Shaping a minibinder to the loops of a chagasin domain

How does a small helical protein grip a surface made largely of loops? This site offers exposed backbone that can accept or donate hydrogen bonds, scattered nonpolar side chains and a few charges. Every polar group buried there must be compensated for the water it loses. The target is a proteinase inhibitor I42 chagasin domain-containing protein from Methanomicrobiales. All structures and binding effects described here are computed, not measured.

Target sequence: MCLLGAGCTSQPTEEGTPTATPTPAETATPAPAAEYVFNETNNNETVTLPAGSEITISLDENPTTGYEWNVTSSAGLEYVNDTYIAPETGLVGAGGVHVWEYTAAEKGAGEFSAIYKRSWEETTGNETTFSMTFTIE

Starting binder, 81 residues: SLYERRLFNAILKSFQPVYYVLKKLGDEEGIEELYIEWVYIFKYYFGDKAEEEFKNVEENTDDEEIKEIAKMMIYYIKLLQ

This is the structural model for those sequences.
């Protein structure tokens, strides 16, 4: 007979999406910390995740061309590790994947930005880029 | 082998900064000397397979300058046989 899980005072009206409000009125309960994995399909996305979460970013990279991802910002993120993973075939001239790992250690804004270029060439503004913004709760 | 392919790719990458500096300077004699040094090094590690592996680079790379480098390496390998 209680239609709602949350909020005993209501209310026939809610479209059936209960919202759990934490008992202390001042604090929302954030999602549990987890591992979040991102790639090129997440370019220019903003993601909300809890403090303590692990962030993994995987981007294609072909170092045999002299190109590599250059991280230009990792603001608000705690660096853990990064590595280049060559393809299993190892074909000459072929590329693999670069993987970065971070921890979203403290609440606030986070940012990961990278530019794909040869390090010995000047930035022109036409390079391939990747960027993500994080809201760390 | 996978080891040989990874070594090949590492050597190919490692000389590129010098190549692009010489290219920016217009130092064509320096570029030729670099190609000759590359032939020596790739033949040392890969022997008679060096030419075929550069043909594979030409087929596998997604970069037009690396294709040109592979063509020039094939040319210099044949020249210096």
């Amino acid at each position: 007979m209680c239609l709602l899980g949350a909020g005993c005072t209501s209310q026939p009206t809610e479209e059936g999406t209960p919202t759990a409000t934490p008992t202390p009125a001042e604090t929302a309960t954030p999602a549990p910390a987890a591992e979040y994995v991102f790639n090129e399909t997440n370019n220019n996305e903003t993601v909300t995740l809890p403090a303590g979460s692990e962030i993994t970013i995987s981007l294609d990279e072909n170092p045999t061309t002299g190109y590599e991802w250059n991280v230009t910002s990792s603001a608000g993120l705690e660096y853990v590790n990064d590595t280049y993973i060559a393809p299993e075939t190892g074909l000459v001239g072929a590329g693999g994947v670069h993987v970065w790992e971070y921890t979203a250690a403290e609440k606030g804004a986070g940012e990961f930005s990278a530019i794909y270029k040869r390090s010995w060439e000047e930035t022109t503004g036409n390079e391939t880029t990747f960027s993500m913004t994080f809201t760390i709760e | 082998s996978l080891y040989e392919r990874r070594l090949f790719n590492a050597i190919l990458k490692s000389f590129q900064p010098v190549y692009y500096v010489l290219k920016k300077l217009g130092d064509e004699e320096g570029i030729e000397e670099l190609y000759i040094e590359w032939v020596y090094i790739f033949k040392y590690y890969f022997g008679d397979k060096a030419e075929e592996e550069f043909k594979n680079v030409e087929e596998n790379t997604d970069d037009e300058e690396i294709k040109e480098i592979a063509k020039m390496m094939i040319y210099y390998i044949k020249l210096l046989q």

Each mutant is made from the parent, the best design so far, and compared with it. All mutations are in the binder.

1. The first mutant has aspartate in place of Leu2, isoleucine in place of Gln16 and valine in place of Pro17, all in helix 1. Leu2 grazes the target's loop from Pro87 to Gly90, Gln16 hydrogen-bonds to the target's Thr64 and Gly66 backbone, and both Gln16 and Pro17 touch its Trp120. The modelled interaction gets much weaker. No reliable binding arrangement emerges, so the responsible mutation cannot be identified.

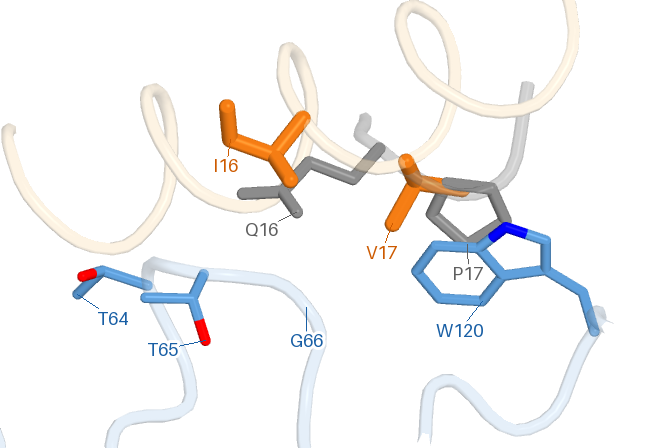
Isoleucine for Gln16 and valine for Pro17 near the target's Thr64, Gly66 and Trp120, with old side chains gray, new ones orange and target residues blue. The close-ups each come from a single predicted structure, whose polar contacts are dashed; some don't hold up in repeat predictions, and the text doesn't count them.

2. Glutamate goes in place of both Asp62 and Asp63, in a binder loop. Asp62 hydrogen-bonds to the target's Asn62, while Asp63 touches its Thr65 and forms a salt bridge with its Arg118. Again the modelled interaction weakens sharply, and the binder cannot be placed with confidence. Both charges are preserved, so side-chain length may matter here.

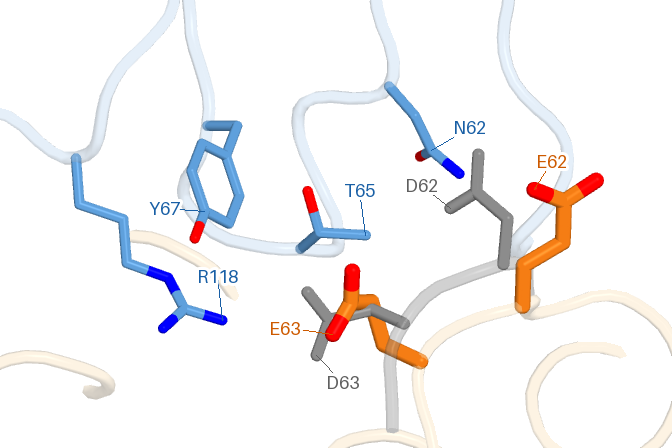
Glutamates for Asp62 and Asp63 beside the target's Asn62, Thr65 and Arg118.

3. Leucine in place of Gln16 alters the residue that bonds to the target's Thr64 and Gly66 backbone and touches its Trp120. The modelled interaction gets stronger, and this mutant becomes the parent. Leu16 gives up the hydrogen bonds and rests against the target's Thr65 and Trp120. Burying hydrocarbon beside the indole ring probably repays more than those bonds did.

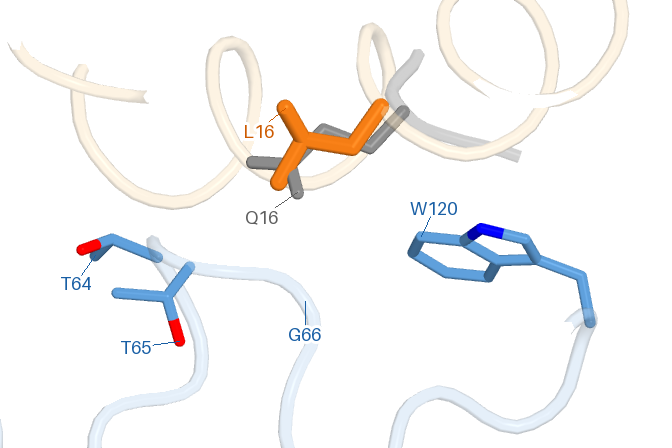
Leucine for Gln16 among the target's Thr64, Thr65, Gly66 and Trp120.

4. Next come glutamine in place of Leu2, which skims the target's Glu88 to Gly90, and valine in place of Asn60. This helix 3 asparagine touches the target's Leu91 and hydrogen-bonds to its Val92 backbone. The modelled interaction becomes far weaker, with no trustworthy complex to inspect. Valine's side chain cannot make that bond, which may contribute.

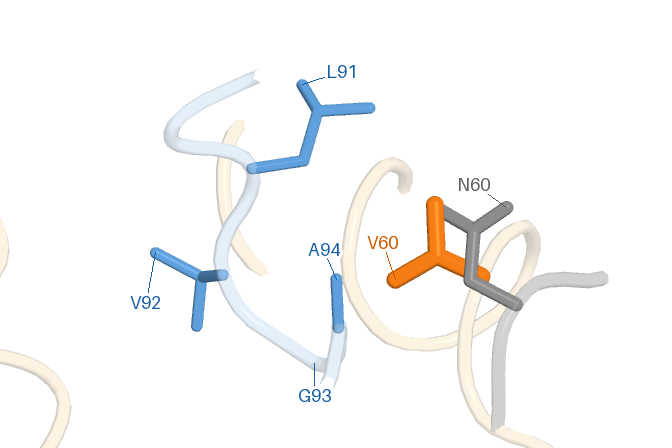
Valine for Asn60 by the target's Leu91 to Ala94.

5. Glutamine in place of Leu2 and valine in place of Asn60 are now joined by valine in place of Thr61, a loop residue lightly touching the target's Thr65 and Gly93. The modelled interaction is about unchanged, and the parent stays. Val60 meets the target's Gly93 and Ala94, while Gln2 finds no lasting partner. Comparison with mutant 4 suggests that Val61 compensates, although its slight contacts do not show how.

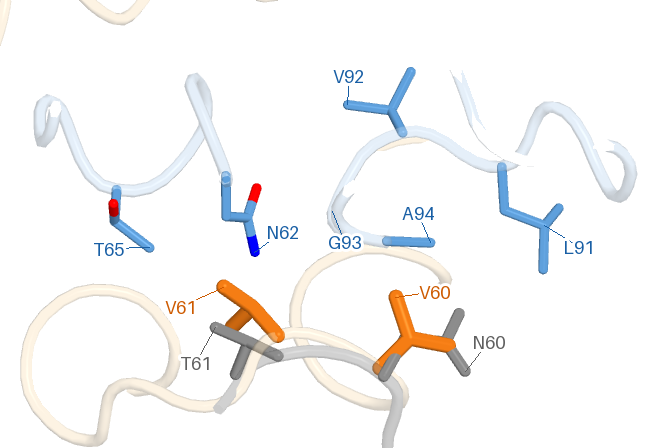
Valines for Asn60 and Thr61 near the target's Thr65, Val92, Gly93 and Ala94.

6. Glutamine in place of the loosely engaged Leu2 is paired with lysine in place of Pro17, which lies against the target's Trp120. This gives a stronger modelled interaction and a new parent. The binder shifts: Gln2 touches the target's Ile85 and bonds to its Ala86 backbone, and binder Arg6 bonds to the target's Thr83 and Tyr84. Lys17 keeps the tryptophan contact. The new bonds may help, as may removing a proline from the helix, but the two mutations cannot be separated.

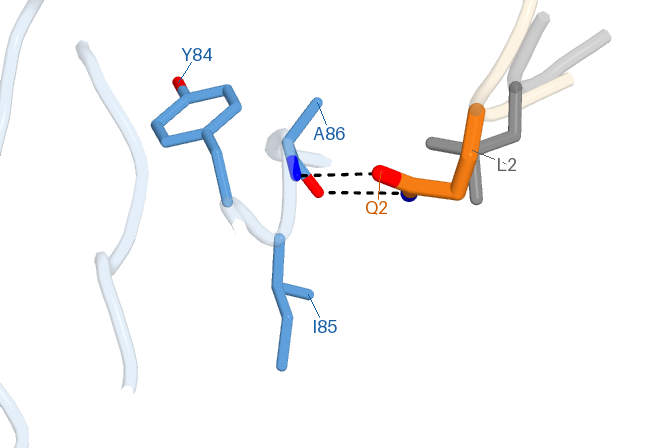
Glutamine for Leu2 by the target's Tyr84, Ile85 and Ala86, with the old binder overlaid on the new pose.

7. Helix 1 receives valine in place of Arg5, lysine in place of Arg6 and phenylalanine in place of Leu12. On the target, Arg5 touches Ala86 and Val92, Arg6 bonds to Thr83 and the Tyr84 backbone, and Leu12 touches Thr64. The modelled interaction strengthens, and all three are carried forward. Val5 adds the target's Gly90, Lys6 keeps both bonds while leaning on its Tyr84, and Phe12 stays against its Thr64, to which binder Asn9 now bonds. A closer overall fit is the likely reason.

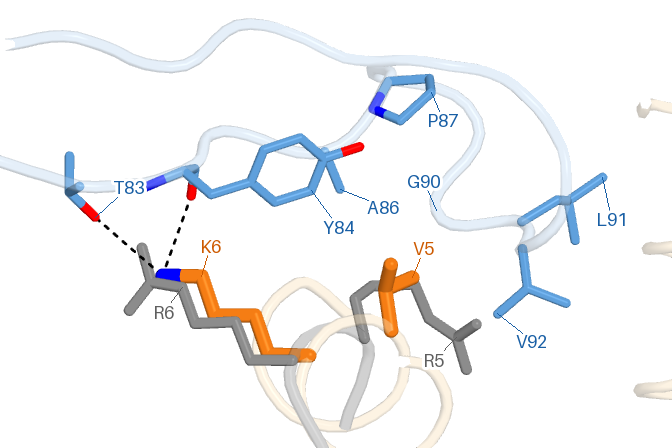
Valine for Arg5 and lysine for Arg6 near the target's Thr83, Tyr84, Ala86, Gly90 and Val92.

8. This mutant has leucine in place of Gln2, tyrosine in place of Asn9 and glutamine in place of Leu16. The outgoing residues respectively bond to the target's Ala86 backbone, bond to its Thr64, and touch its Thr65 and Trp120. A much weaker modelled interaction results. Tyr9 reaches the target's Tyr84 and Val92, but the bonds from positions 2 and 9 vanish, as does Lys6's hold on Tyr84. Gln16 regains its backbone bonds. The bulky ring may displace the helix, and undoing the leucine of mutant 3 probably costs too.

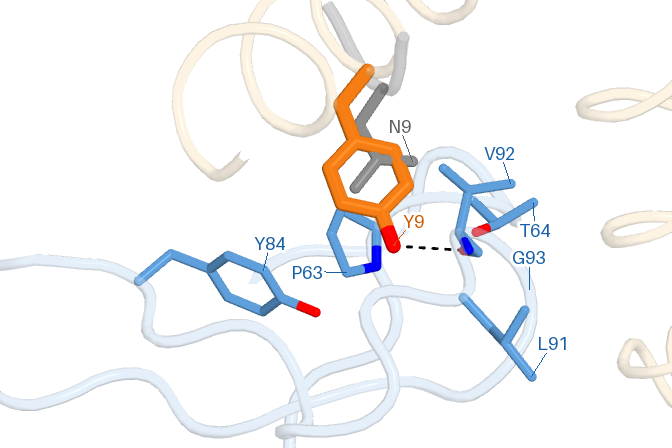
Tyrosine for Asn9 among the target's Pro63, Thr64, Tyr84 and Val92.

9. The mutations are aspartate in place of Tyr20, which lies along the target's Arg118 and hydrogen-bonds to it, and histidine in place of Asp63, which touches its Thr65. The modelled interaction gets weaker. His63 keeps its contact, and Asp20 gains a salt bridge to the target's Arg118 and a bond to its Trp120. However, Asp20 also approaches the target's Glu121, and that repulsion, with the loss of the ring, may outweigh the gains.

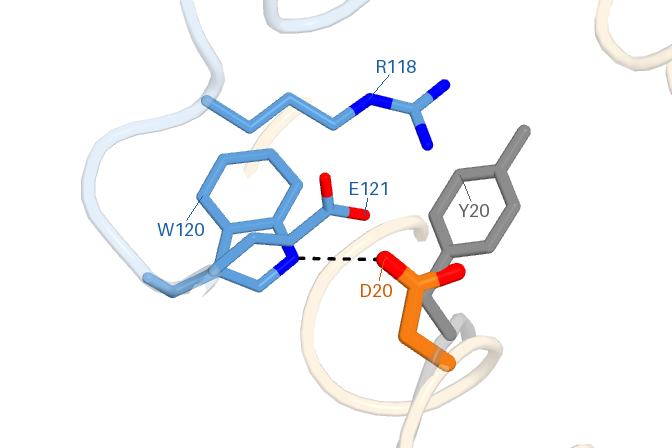
Aspartate for Tyr20 near the target's Arg118, Trp120 and Glu121.

10. Histidine in place of Asp63, beside the target's Thr65, is combined with arginine in place of Lys6, the partner of its Thr83 and Tyr84. There is little change in the modelled interaction, and the parent is retained. Arg6 preserves both hydrogen bonds, though it no longer leans on Tyr84. Either long, positive side chain seems workable, and the tolerance of His63 points to Asp20 as the trouble in mutant 9.

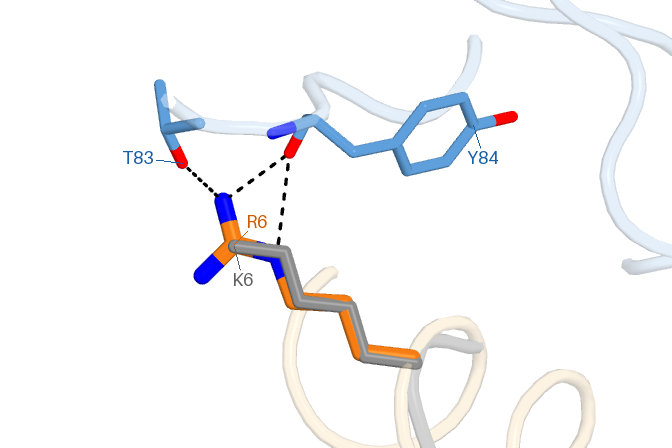
Arginine for Lys6 beside the target's Thr83 and Tyr84.

11. Valine in place of Asn60 is tested alone. In this parent the asparagine bonds to the target's Val92 backbone and touches its Gly93 and Ala94. The modelled interaction weakens. Val60 keeps the two contacts but not the bond, a loss that apparently goes unrepaid in this setting.

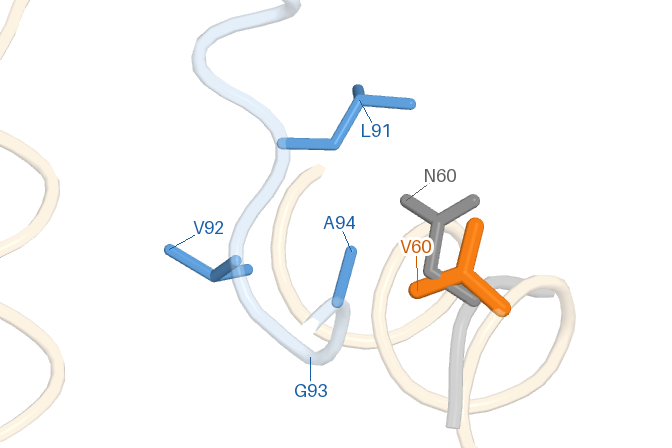
Valine for Asn60 against the target's Val92, Gly93 and Ala94.

12. Tyrosine goes in place of Phe12, arginine in place of Lys13 and aspartate in place of Asn56 in helix 3. On the target, Phe12 touches Thr64, Lys13 pairs with Glu68 and touches Trp120, and Asn56 brushes Leu91 and Val92. The modelled interaction gets far weaker. Arg13 keeps the salt bridge but trades Trp120 for a bond to the target's Ser119. Tyr12 remains on the target's Thr64, though binder Asn9 loses it. Asp56 brings a charge against the target's nonpolar Val92, one of several possible costs.

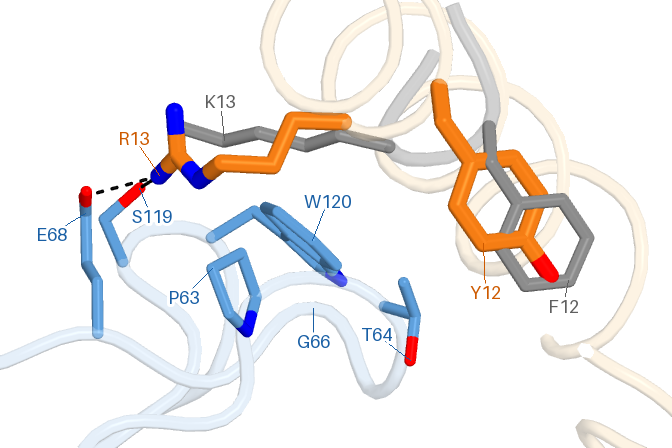
Tyrosine for Phe12 and arginine for Lys13 near the target's Thr64, Glu68, Ser119 and Trp120.

13. Aspartate in place of Tyr20, the partner of the target's Arg118, now accompanies methionine in place of Glu53, a helix 3 residue grazing its Val92. The modelled interaction is weaker. Met53 settles against Val92, and binder Asp63 and Glu65 pair with Arg118, but Asp20 again sits near the target's Glu121. Two setbacks sharing this feature suggest that an acid suits position 20 poorly.

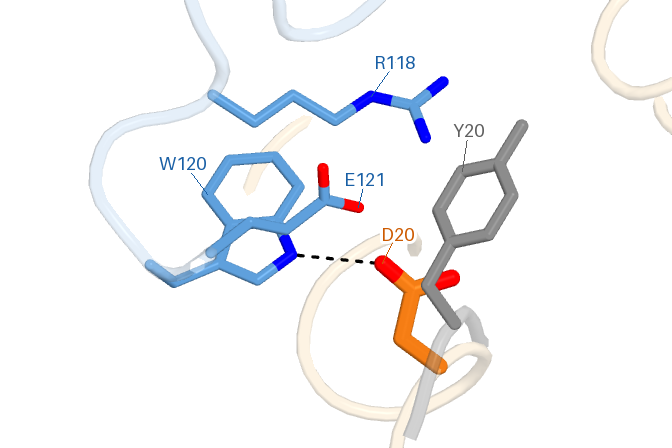
Aspartate for Tyr20 with the target's Arg118, Trp120 and Glu121.

14. Isoleucine goes in place of Lys6, which bonds to the target's Thr83 and Tyr84, and in place of Val57, which touches its Thr64 and Val92 from helix 3. The modelled interaction weakens greatly. Ile57 keeps the same neighbors, whereas Ile6 loses both bonds and hardly reaches Tyr84. The missing hydrogen-bond donor is a plausible cause, though crowding at position 57 remains possible.

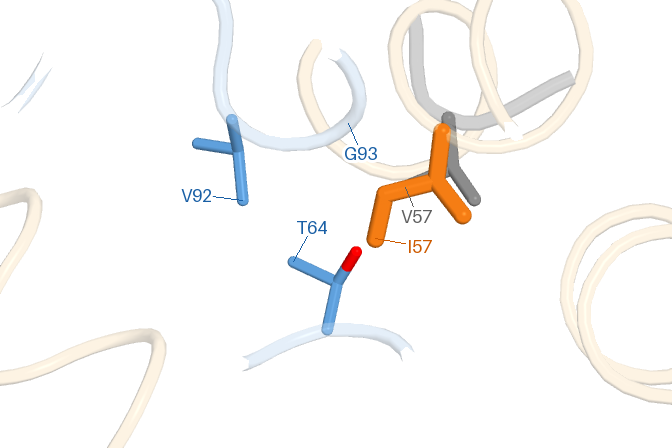
Isoleucine for Val57 by the target's Thr64, Val92 and Gly93.

15. This mutant combines valine in place of Asn60, which bonds to the target's Val92 backbone, with valine in place of Thr61, which skims its Asn62, Thr65 and Gly93. The modelled interaction gets stronger, making this the parent. Val60 covers the target's Gly93 and Ala94, and Val61 sits against Gly93. Only Val61 distinguishes it from mutant 11, so exchanging threonine's hydroxyl for a methyl group makes the difference, perhaps by improving nonpolar contact with the glycine.

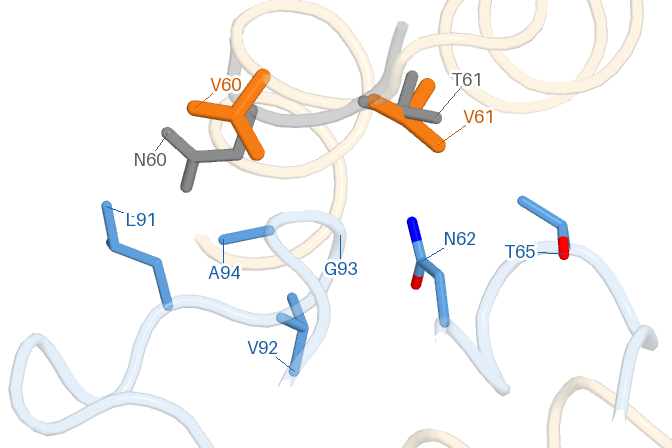
Valines for Asn60 and Thr61 facing the target's Val92, Gly93 and Ala94.

16. Glutamine goes in place of Asp63, now only loosely touching the target's Thr65 and Arg118. The modelled interaction becomes much weaker, and no dependable placement is found. Such faint contacts do not explain this, nor does charge alone, since histidine is tolerated in mutant 10. The binder's own loop shape may be involved.

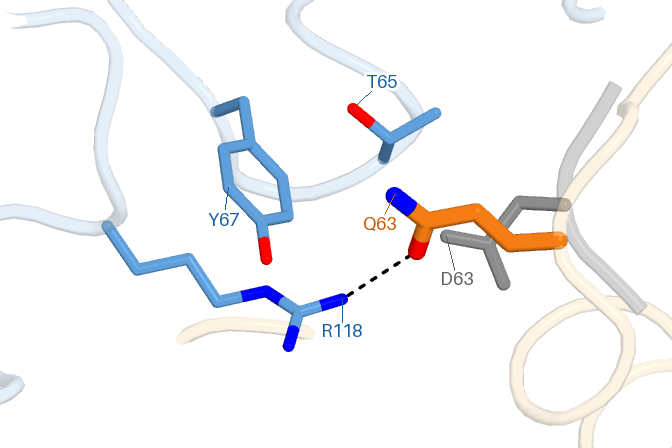
Glutamine for Asp63 near the target's Thr65, Tyr67 and Arg118.

17. Glutamate in place of Val60 changes a residue resting on the target's Gly93 and Ala94. The modelled interaction holds about level, so valine stays. Glu60 keeps both contacts and adds the target's Leu91, possibly using its hydrocarbon stem while the charge stays in water.

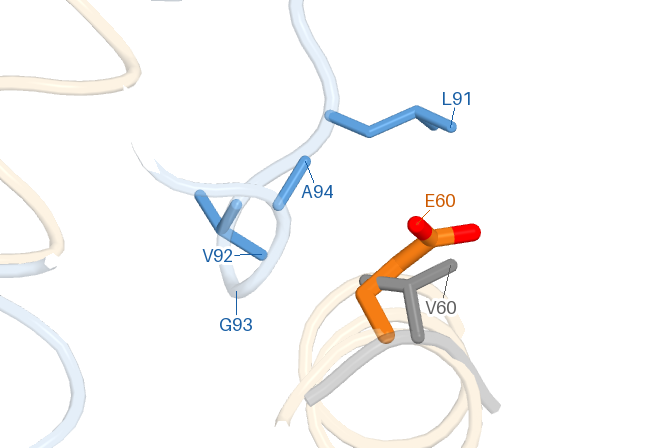
Glutamate for Val60 beside the target's Leu91, Gly93 and Ala94.

Mutant 15 is the best design overall, with a confidently modelled interface and a predicted interaction far stronger than at the start. It carries Gln2, Val5, Lys6, Phe12, Leu16, Lys17, Val60 and Val61.

Final sequence: SQYEVKLFNAIFKSFLKVYYVLKKLGDEEGIEELYIEWVYIFKYYFGDKAEEEFKNVEEVVDDEEIKEIAKMMIYYIKLLQ

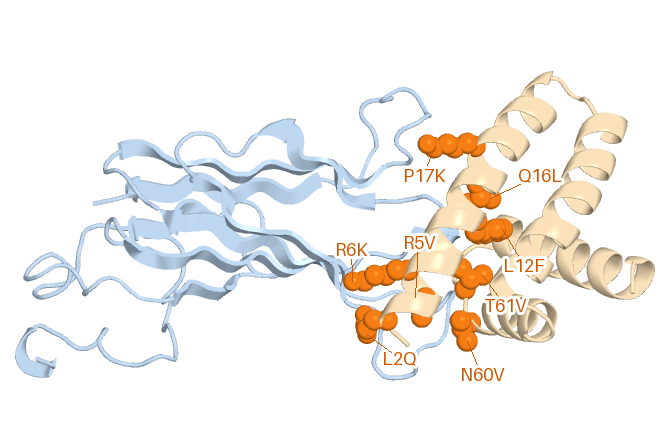
The final complex, with the target pale blue, the binder pale orange and side chains that differ from the start as orange spheres.

The predictions favor a helix 1 that alternates polar anchors with nonpolar cover. The anchors are binder Gln2 at the target's Ala86 backbone, lysine or arginine at position 6 by its Tyr84, Asn9 at its Thr64 and Lys13 at its Glu68. For cover, binder Val5, Phe8 and Val57 surround the target's Val92, Phe12 meets its Thr64, Leu16 and Lys17 flank its Trp120, and Tyr20 lies along its Arg118. Near the target's Gly93, valine is favored at binder position 61, and with it present, position 60 accepts valine or glutamate.

The predictions disfavor valine at 60 without Val61, and glutamine at 63. Less certainly, because these came with other mutations, they argue against an acid at 20, a bulky ring at 9, isoleucine at 6 and lengthening the aspartates at 62 and 63.